# Refining a minibinder against a RelE/ParE family toxin

The surface that this binder covered was a mixed one: aromatic side chains on the target's strands, a glycine-rich turn with accessible backbone, and a rim of polar and positively charged residues. The target was a RelE/ParE family toxin from a type II toxin-antitoxin system, and the binder was a miniprotein of 83 residues.

Target sequence: MEFTVEYYETVAGRCPVREFLDALLASDPDDCAAIFAGLAKLRSRQAHREPLAKALGGGLFELRHVGKLNTRVLWFFMKGRRIVAVHGIRNKGQAIAPRDITTARERMHDWQERMT

Starting binder sequence: SMADKIVKNLKDIGKFDNSHVSAIFDDDGNQYLIKVIAKGDERIIEVEKPDESIVSVTVPKSDLKDDKKIEKIAKELEKKIKQ

In silico complex, binder last:
């Protein structure tokens, strides 16, 4: 059975990953298309390992595309074969900043509490 | 071994106060999902096999801070997987 891909929304109804992707589409449309294709591939269980997906520890995963900058979408598994994208990142370096990890974990916790 | 992969994942996702899920791949590329479900002072550890059947054990959350108990739990789950 395939996985579904959904996006985290704040209590106020904002969708930070959608906002990130909208900005990416305007500035770097090929990178945006690659990220959407990658997110679609996550519906297949075979994609949940390298090279497309990388475990970051604590149940957090990254989807990565190397283009003009390193583009990453952080995501996690929720029960029921659900994949939840929580945070988009563009940076010059290889390491994900601790603040980005903290943001993703806070969103993971928030979504699990609201969407059980 | 599957037990070794379960140990690694329990050490990684087993200490949180909320539920977490991760993926394990065996040497043939088959996916198993490992879930640590938080239920108060207990943890339900489920392994979903590639055929979508589930094996599980329930342990005190303190067991997931003890490497020897994690190894015992992983061996128990591996045995259930093979049944």
């Amino acid at each position: 059975m395939e996985f579904t891909v959904e996006y985290y929304e704040t209590v106020a109804g904002r969708c930070p990953v959608r906002e990130f992707l909208d900005a990416l589409l305007a500035s770097d449309p090929d990178d945006c298309a690659a990220i959407f294709a990658g997110l679609a591939k996550l519906r297949s269980r075979q994609a949940h390992r390298e090279p497309l997906a990388k475990a970051l520890g604590g149940g957090l995963f990254e989807l990565r595309h190397v283009g003009k900058l390193n583009t990453r979408v952080l995501w996690f598994f929720m029960k029921g074969r659900r994949i939840v994208a929580v945070h988009g990142i563009r940076n010059k370096g290889q390491a994900i900043a601790p603040r980005d990890i903290t943001t993703a974990r806070e969103r993971m916790h928030d979504w699990q509490e609201r969407m059980t | 071994s599957m037990a070794d992969k379960i140990v690694k994942n329990l050490k990684d996702i087993g200490k949180f106060d909320n539920s977490h899920v991760s993926a394990i791949f065996d040497d043939d590329g088959n996916q198993y999902l490992i879930k640590v479900i938080a239920k108060g002072d207990e943890r339900i550890i489920e392994v979903e096999k590639p055929d979508e059947s589930i094996v599980s054990v329930t342990v005190p959350k303190s067991d997931l801070k003890d490497d020897k108990k994690i190894e015992k739990i992983a061996k128990e789950l591996e045995k259930k997987i093979k049944q």

All structures and outcomes described here were computed, and none was measured in an experiment. Each candidate was made by mutating the best design so far, called the reference, and was then compared with it.

## The binder's first helix and first two strands

The first candidate, I6L/H20Y, was flagged as probably looser than the reference in the predictions. Binder I6, in the first helix, had no lasting contact with the target, while H20, in the first strand, only grazed target G58 and M108. The mutant could not be placed reliably on the target, so its new contacts were unknown. Tyrosine may have been too bulky beside the glycine turn, or leucine may have disturbed the binder's own packing.

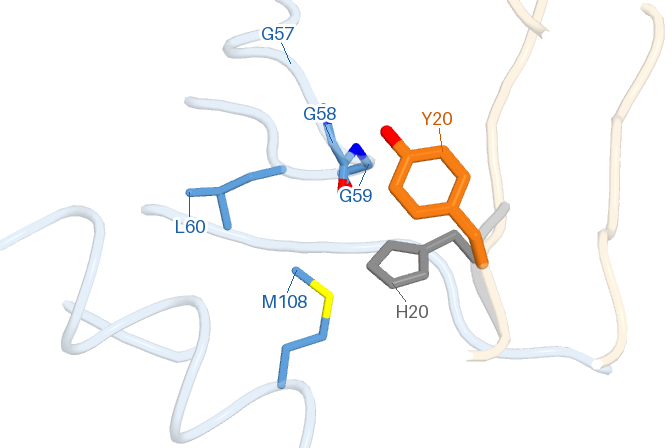
H20Y laid onto the earlier pose, with the old side chain gray, the new one orange, and target residues including G58, G59 and M108 blue. Each close-up shows one of several predicted models, with close polar atoms joined by dashes; the text counts only contacts that most of the models share.

The mutation pair H20Y/L33I was predicted to underperform the reference. Binder L33, in the second strand, had rested against target F3, and isoleucine kept the hydrophobic character while branching closer to the backbone. Again no dependable binding mode emerged. H20Y was common to both losses, which made it a suspect, but it was never tested alone.

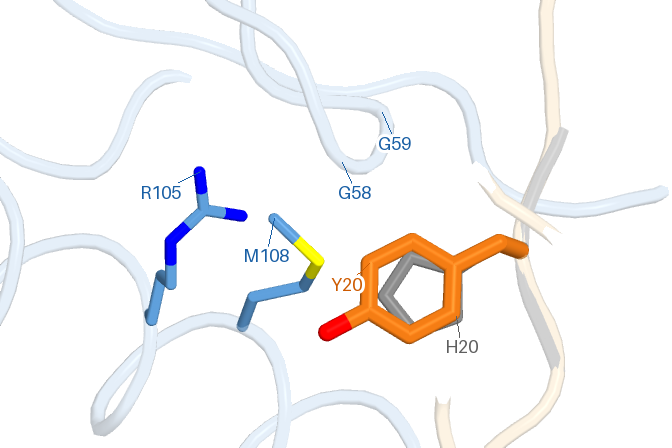
H20Y superimposed on the earlier pose, near target G58, G59, R105 and M108.

## The arginine rim and the glycine turn

Against the reference, the E48D candidate lost heavily on predicted affinity. Binder E48, in the third strand, had formed a salt bridge with target R81. Aspartate has the same charge but is one methylene shorter, and with it the binder found no convincing position. The likely lesson was that this charge pair depended on reach.

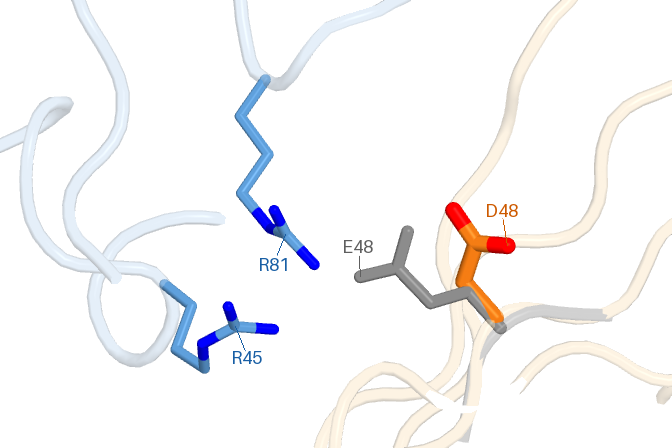
E48D laid onto the earlier pose, with target R45 and R81.

I13V/E52F came out weaker than the reference in modelled binding. Binder I13, in the first helix, had leaned on target G58. Binder E52, in the fourth strand, had made salt bridges with target R45 and R81, lain against the latter, and hydrogen-bonded to the backbone of target M1. Phenylalanine could replace neither the charge nor the hydrogen bond, and valine offered less surface to the turn. The resulting complex was uncertain, and either mutation could have been responsible.

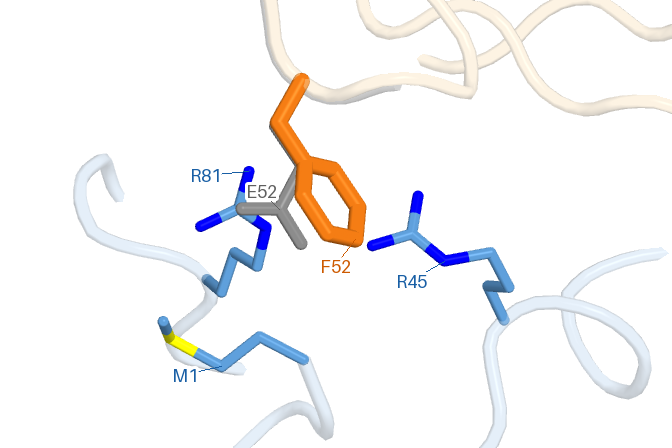
E52F superimposed on the earlier pose, among target M1, R45 and R81.

The predictions flagged D12E/S19G as probably looser than the reference. Binder D12, in the first helix, had sat against target G57 and hydrogen-bonded to the backbone of G58. Binder S19, in the following loop, had bonded to target Q112 through its own backbone. Glutamate may have overshot a closely spaced contact, while glycine may have loosened the loop. No trustworthy pose was available to support either explanation.

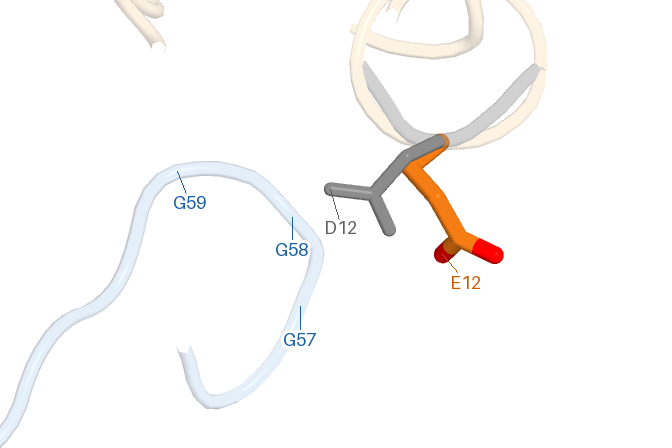
D12E laid onto the earlier pose, beside target G57, G58 and G59.

## The histidine patch and the helix facing the turn

The single mutation F25L was predicted to underperform the reference by a wide margin. Binder F25, in the first strand, had laid its ring against target H48 and R49. With leucine, the binder no longer settled into a clear position. Hydrophobicity alone was apparently insufficient, perhaps because a flat ring fits against histidine and arginine better than a smaller, branched side chain does.

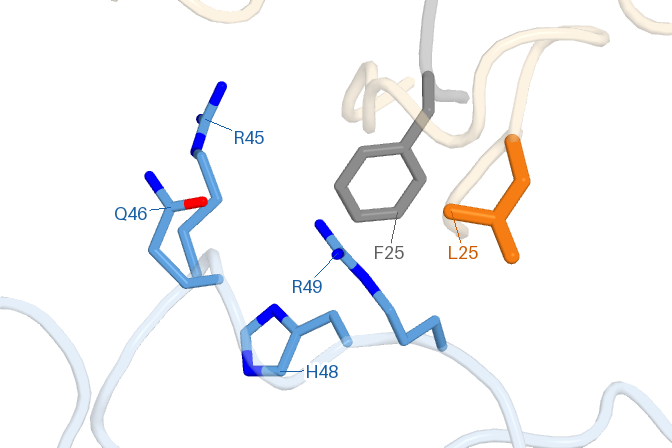
F25L with target R45, Q46, H48 and R49.

Against the reference, the D12L candidate lost on computed affinity. Leucine resembles aspartate in outline, but its side chain could not supply the hydrogen bond to the backbone of target G58, and the mutant's placement was unreliable. Because this mutation came alone, it implicated binder position 12 directly. Together with the candidate containing D12E, it suggested that a short polar side chain suited the turn.

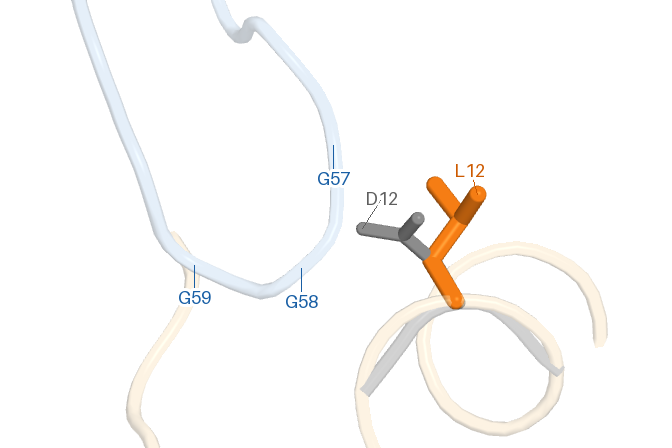
D12L superimposed on the earlier pose, next to target G57, G58 and G59.

F25Y and the reference were equivalent in predicted binding. Binder Y25 kept the ring contacts with target H48 and R49, also touched R45, and added hydrogen bonds to the backbones of R45 and H48. Set beside F25L, this supported the need for an aromatic ring. The added bonds brought no net gain, possibly because they only repaid the cost of taking the hydroxyl out of water. The reference kept F25.

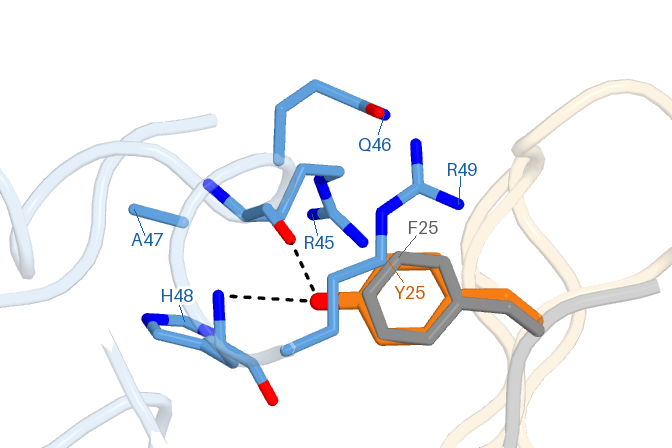
F25Y with the target stretch from R45 to R49.

G14A/S19G was flagged as probably indistinguishable from the reference in computed affinity. Binder position 14, in the first helix, made no persistent target contact as either glycine or alanine. Binder G19 lost the backbone hydrogen bond to target Q112 and instead brushed target H48 and R49, as the binder had adopted a different pose. The tie therefore said little about the value of that bond in the original arrangement. Neither mutation was kept.

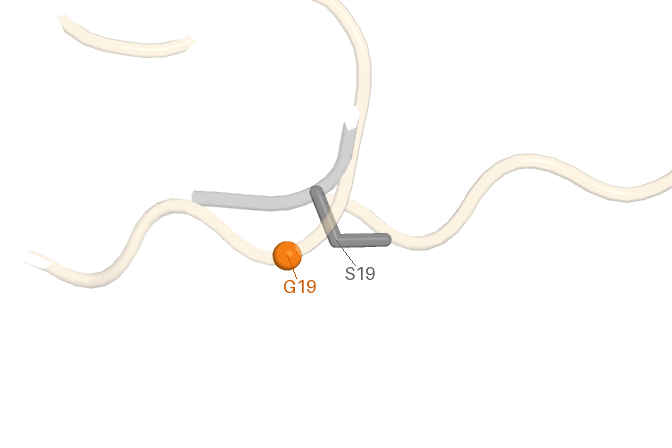
S19G with the old binder laid onto the new pose and no target residue near enough to draw.

## The binder's sheet and the target's aromatic strands

The mutation pair V21I/S22D was predicted to outperform the reference by a wide margin. Both positions lay in the binder's first strand. Binder V21 had rested on target F77, and I21 kept that contact with a slightly larger hydrophobic side chain. Binder S22 had only skimmed target F61 and F77, whereas D22 hydrogen-bonded to the backbone of target G59.

Contacts shifted elsewhere too. Binder F16 gained packing against target G57 and R105, and binder H20 against target G58. In exchange, binder I13 and L33 lost their contacts with target G58 and F3 respectively, and binder N18 lost its hydrogen bond to target Q112. Fuller packing and a new backbone anchor may have seated the binder better, although neither mutation could be credited separately. Both were carried forward in the new reference.

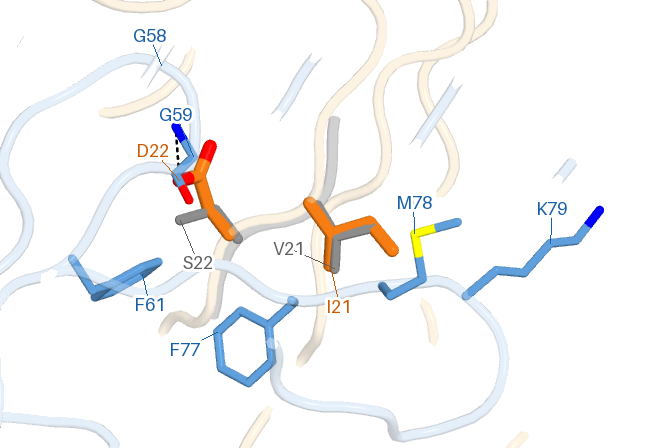
V21I and S22D with target G58, G59, F61, F77, M78 and K79.

Against this new reference, the A23Q/Q31R candidate lost on predicted affinity. In the first strand, binder A23 had touched target F77, while Q23 met target F61 and bonded to the backbone of target H48. In the second strand, binder Q31 had hydrogen-bonded to target R45 and H48 and lain against R45. Its replacement, R31, bonded to and packed against H48 alone.

Binder I13 and N18 regained their earlier contacts, binder H20 traded its packing on target G58 for a bond to that residue's backbone, and binder F16 let go of target G57 and R105. A positive charge near target R45, or extra bulk at binder position 23, may have shifted the fit.

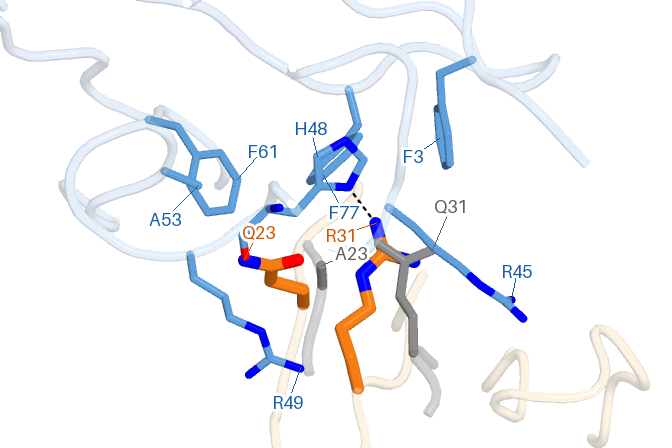
Q31R and A23Q with target residues including R45, H48, F61 and F77.

S19Q/G29W came out far weaker than the reference in modelled binding. Both original binder residues had made hydrogen bonds through their backbones, S19 to target Q112 and G29, in the second strand, to target Q46. Afterwards binder Q19 scarcely reached Q112, and binder W29 lay against target R49 instead. The bond from binder D22 to target G59 also disappeared. The new aromatic contact apparently did not make up for the lost hydrogen bonds, though each mutation's share remained unclear.

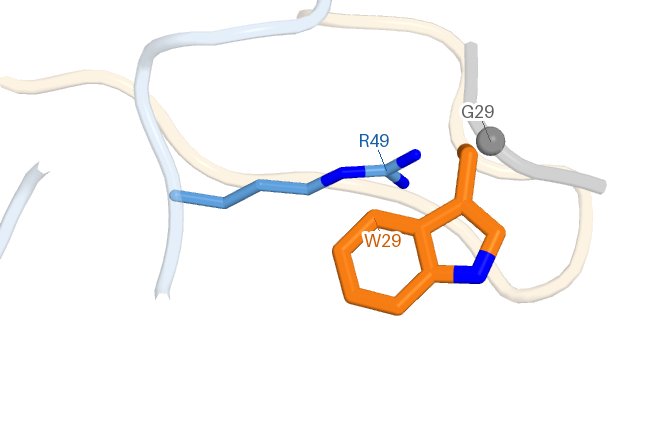
G29W beside target R49.

F25L, now made in the V21I/S22D background, was flagged in the predictions as probably much looser than the reference. Binder F25 had still lain against target H48 and R49, and leucine again left the complex without a well-defined arrangement. The gains elsewhere in the strand did not seem to have reduced the need for the ring.

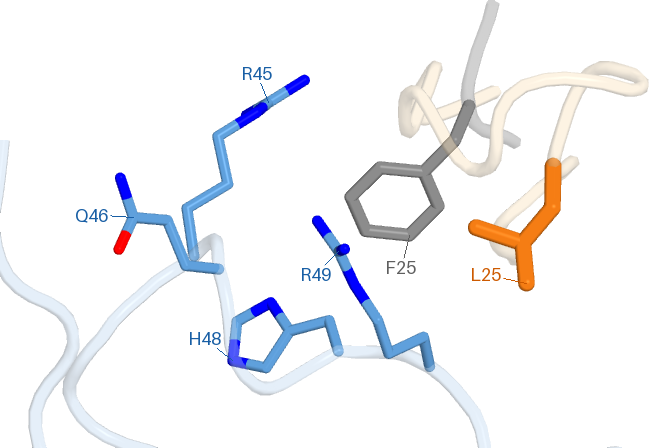
F25L alongside target R45, Q46, H48 and R49.

The mutation pair Q31V/I45V was predicted to fall far short of the reference. Valine could not reproduce the side-chain hydrogen bonds from binder Q31 to target R45 and H48. Binder I45, in the third strand, had no regular target contact, but shortening it could have affected the fold. No reliable pose was found. Both candidates that replaced Q31 had thus lost, although each carried a second mutation.

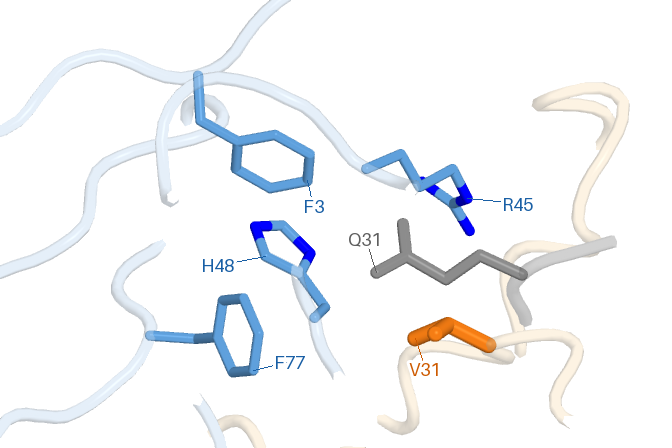
Q31V with target F3, R45, H48 and F77.

## The binder's loop and second strand

Against the reference, the F16Q candidate lost heavily on computed affinity. From its loop, binder F16 had covered target G57, G58 and R105. Binder Q16 made only glancing contact with G58, and binder H20 also lost its packing against target G59. Glycines leave the backbone open to a flat ring, and a flexible polar side chain was probably a poor substitute on that surface.

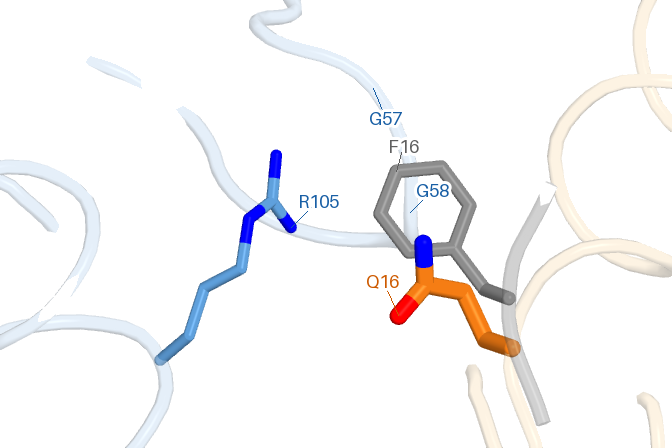
F16Q with target G57, G58 and R105.

I37E came out stronger than the reference in predicted binding. Binder position 37, in the second strand, had no sustained contact with the target before or after, so the contacts did not explain the gain. Longer-range attraction to the target's basic residues was one untested possibility. The mutation was carried forward.

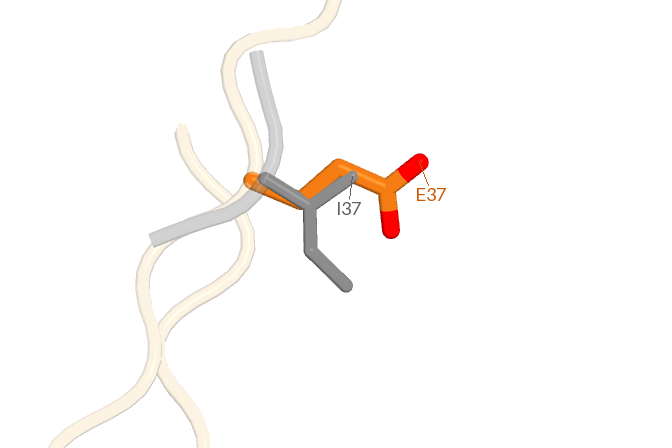
I37E, with no target residue close enough to be drawn.

## The interface as a whole

The best design overall was V21I/S22D/I37E, which had a confidently modelled interface and was predicted to bind far better than the starting design.

Final binder sequence: SMADKIVKNLKDIGKFDNSHIDAIFDDDGNQYLIKVEAKGDERIIEVEKPDESIVSVTVPKSDLKDDKKIEKIAKELEKKIKQ

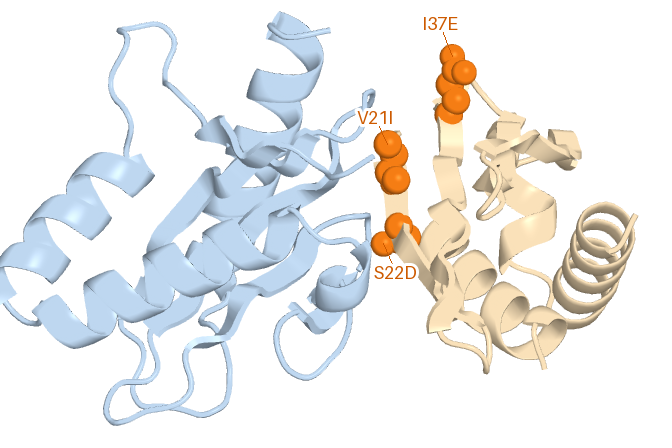
The final complex, with the target pale blue, the binder pale orange, and the side chains of V21I, S22D and I37E as orange spheres.

The predictions favored aromatic rings at two binder positions: 16, over target G57, G58 and R105, and 25, against target H48 and R49, where tyrosine served as well as phenylalanine. Between them, the binder's hydrophobic I21 met target F77 and K79, and its small A23 met F77. Binder D22 was favored together with I21, although its bond to target G59 was not among the final model's steady contacts. Glutamate was favored at binder position 37 without any direct partner.

Among the polar contacts, the predictions favored a short aspartate at binder position 12 for the backbone of target G58, and the longer glutamate at binder position 48 for target R81. Less directly, they supported keeping binder E52 beside that same arginine, binder Q31 for target R45 and H48, and the backbone bonds of binder S19 and G29. The changes to avoid, by these predictions, were replacing either ring with a non-aromatic side chain, shortening the salt-bridging glutamate, and trading well-placed hydrogen bonds for hydrophobic bulk.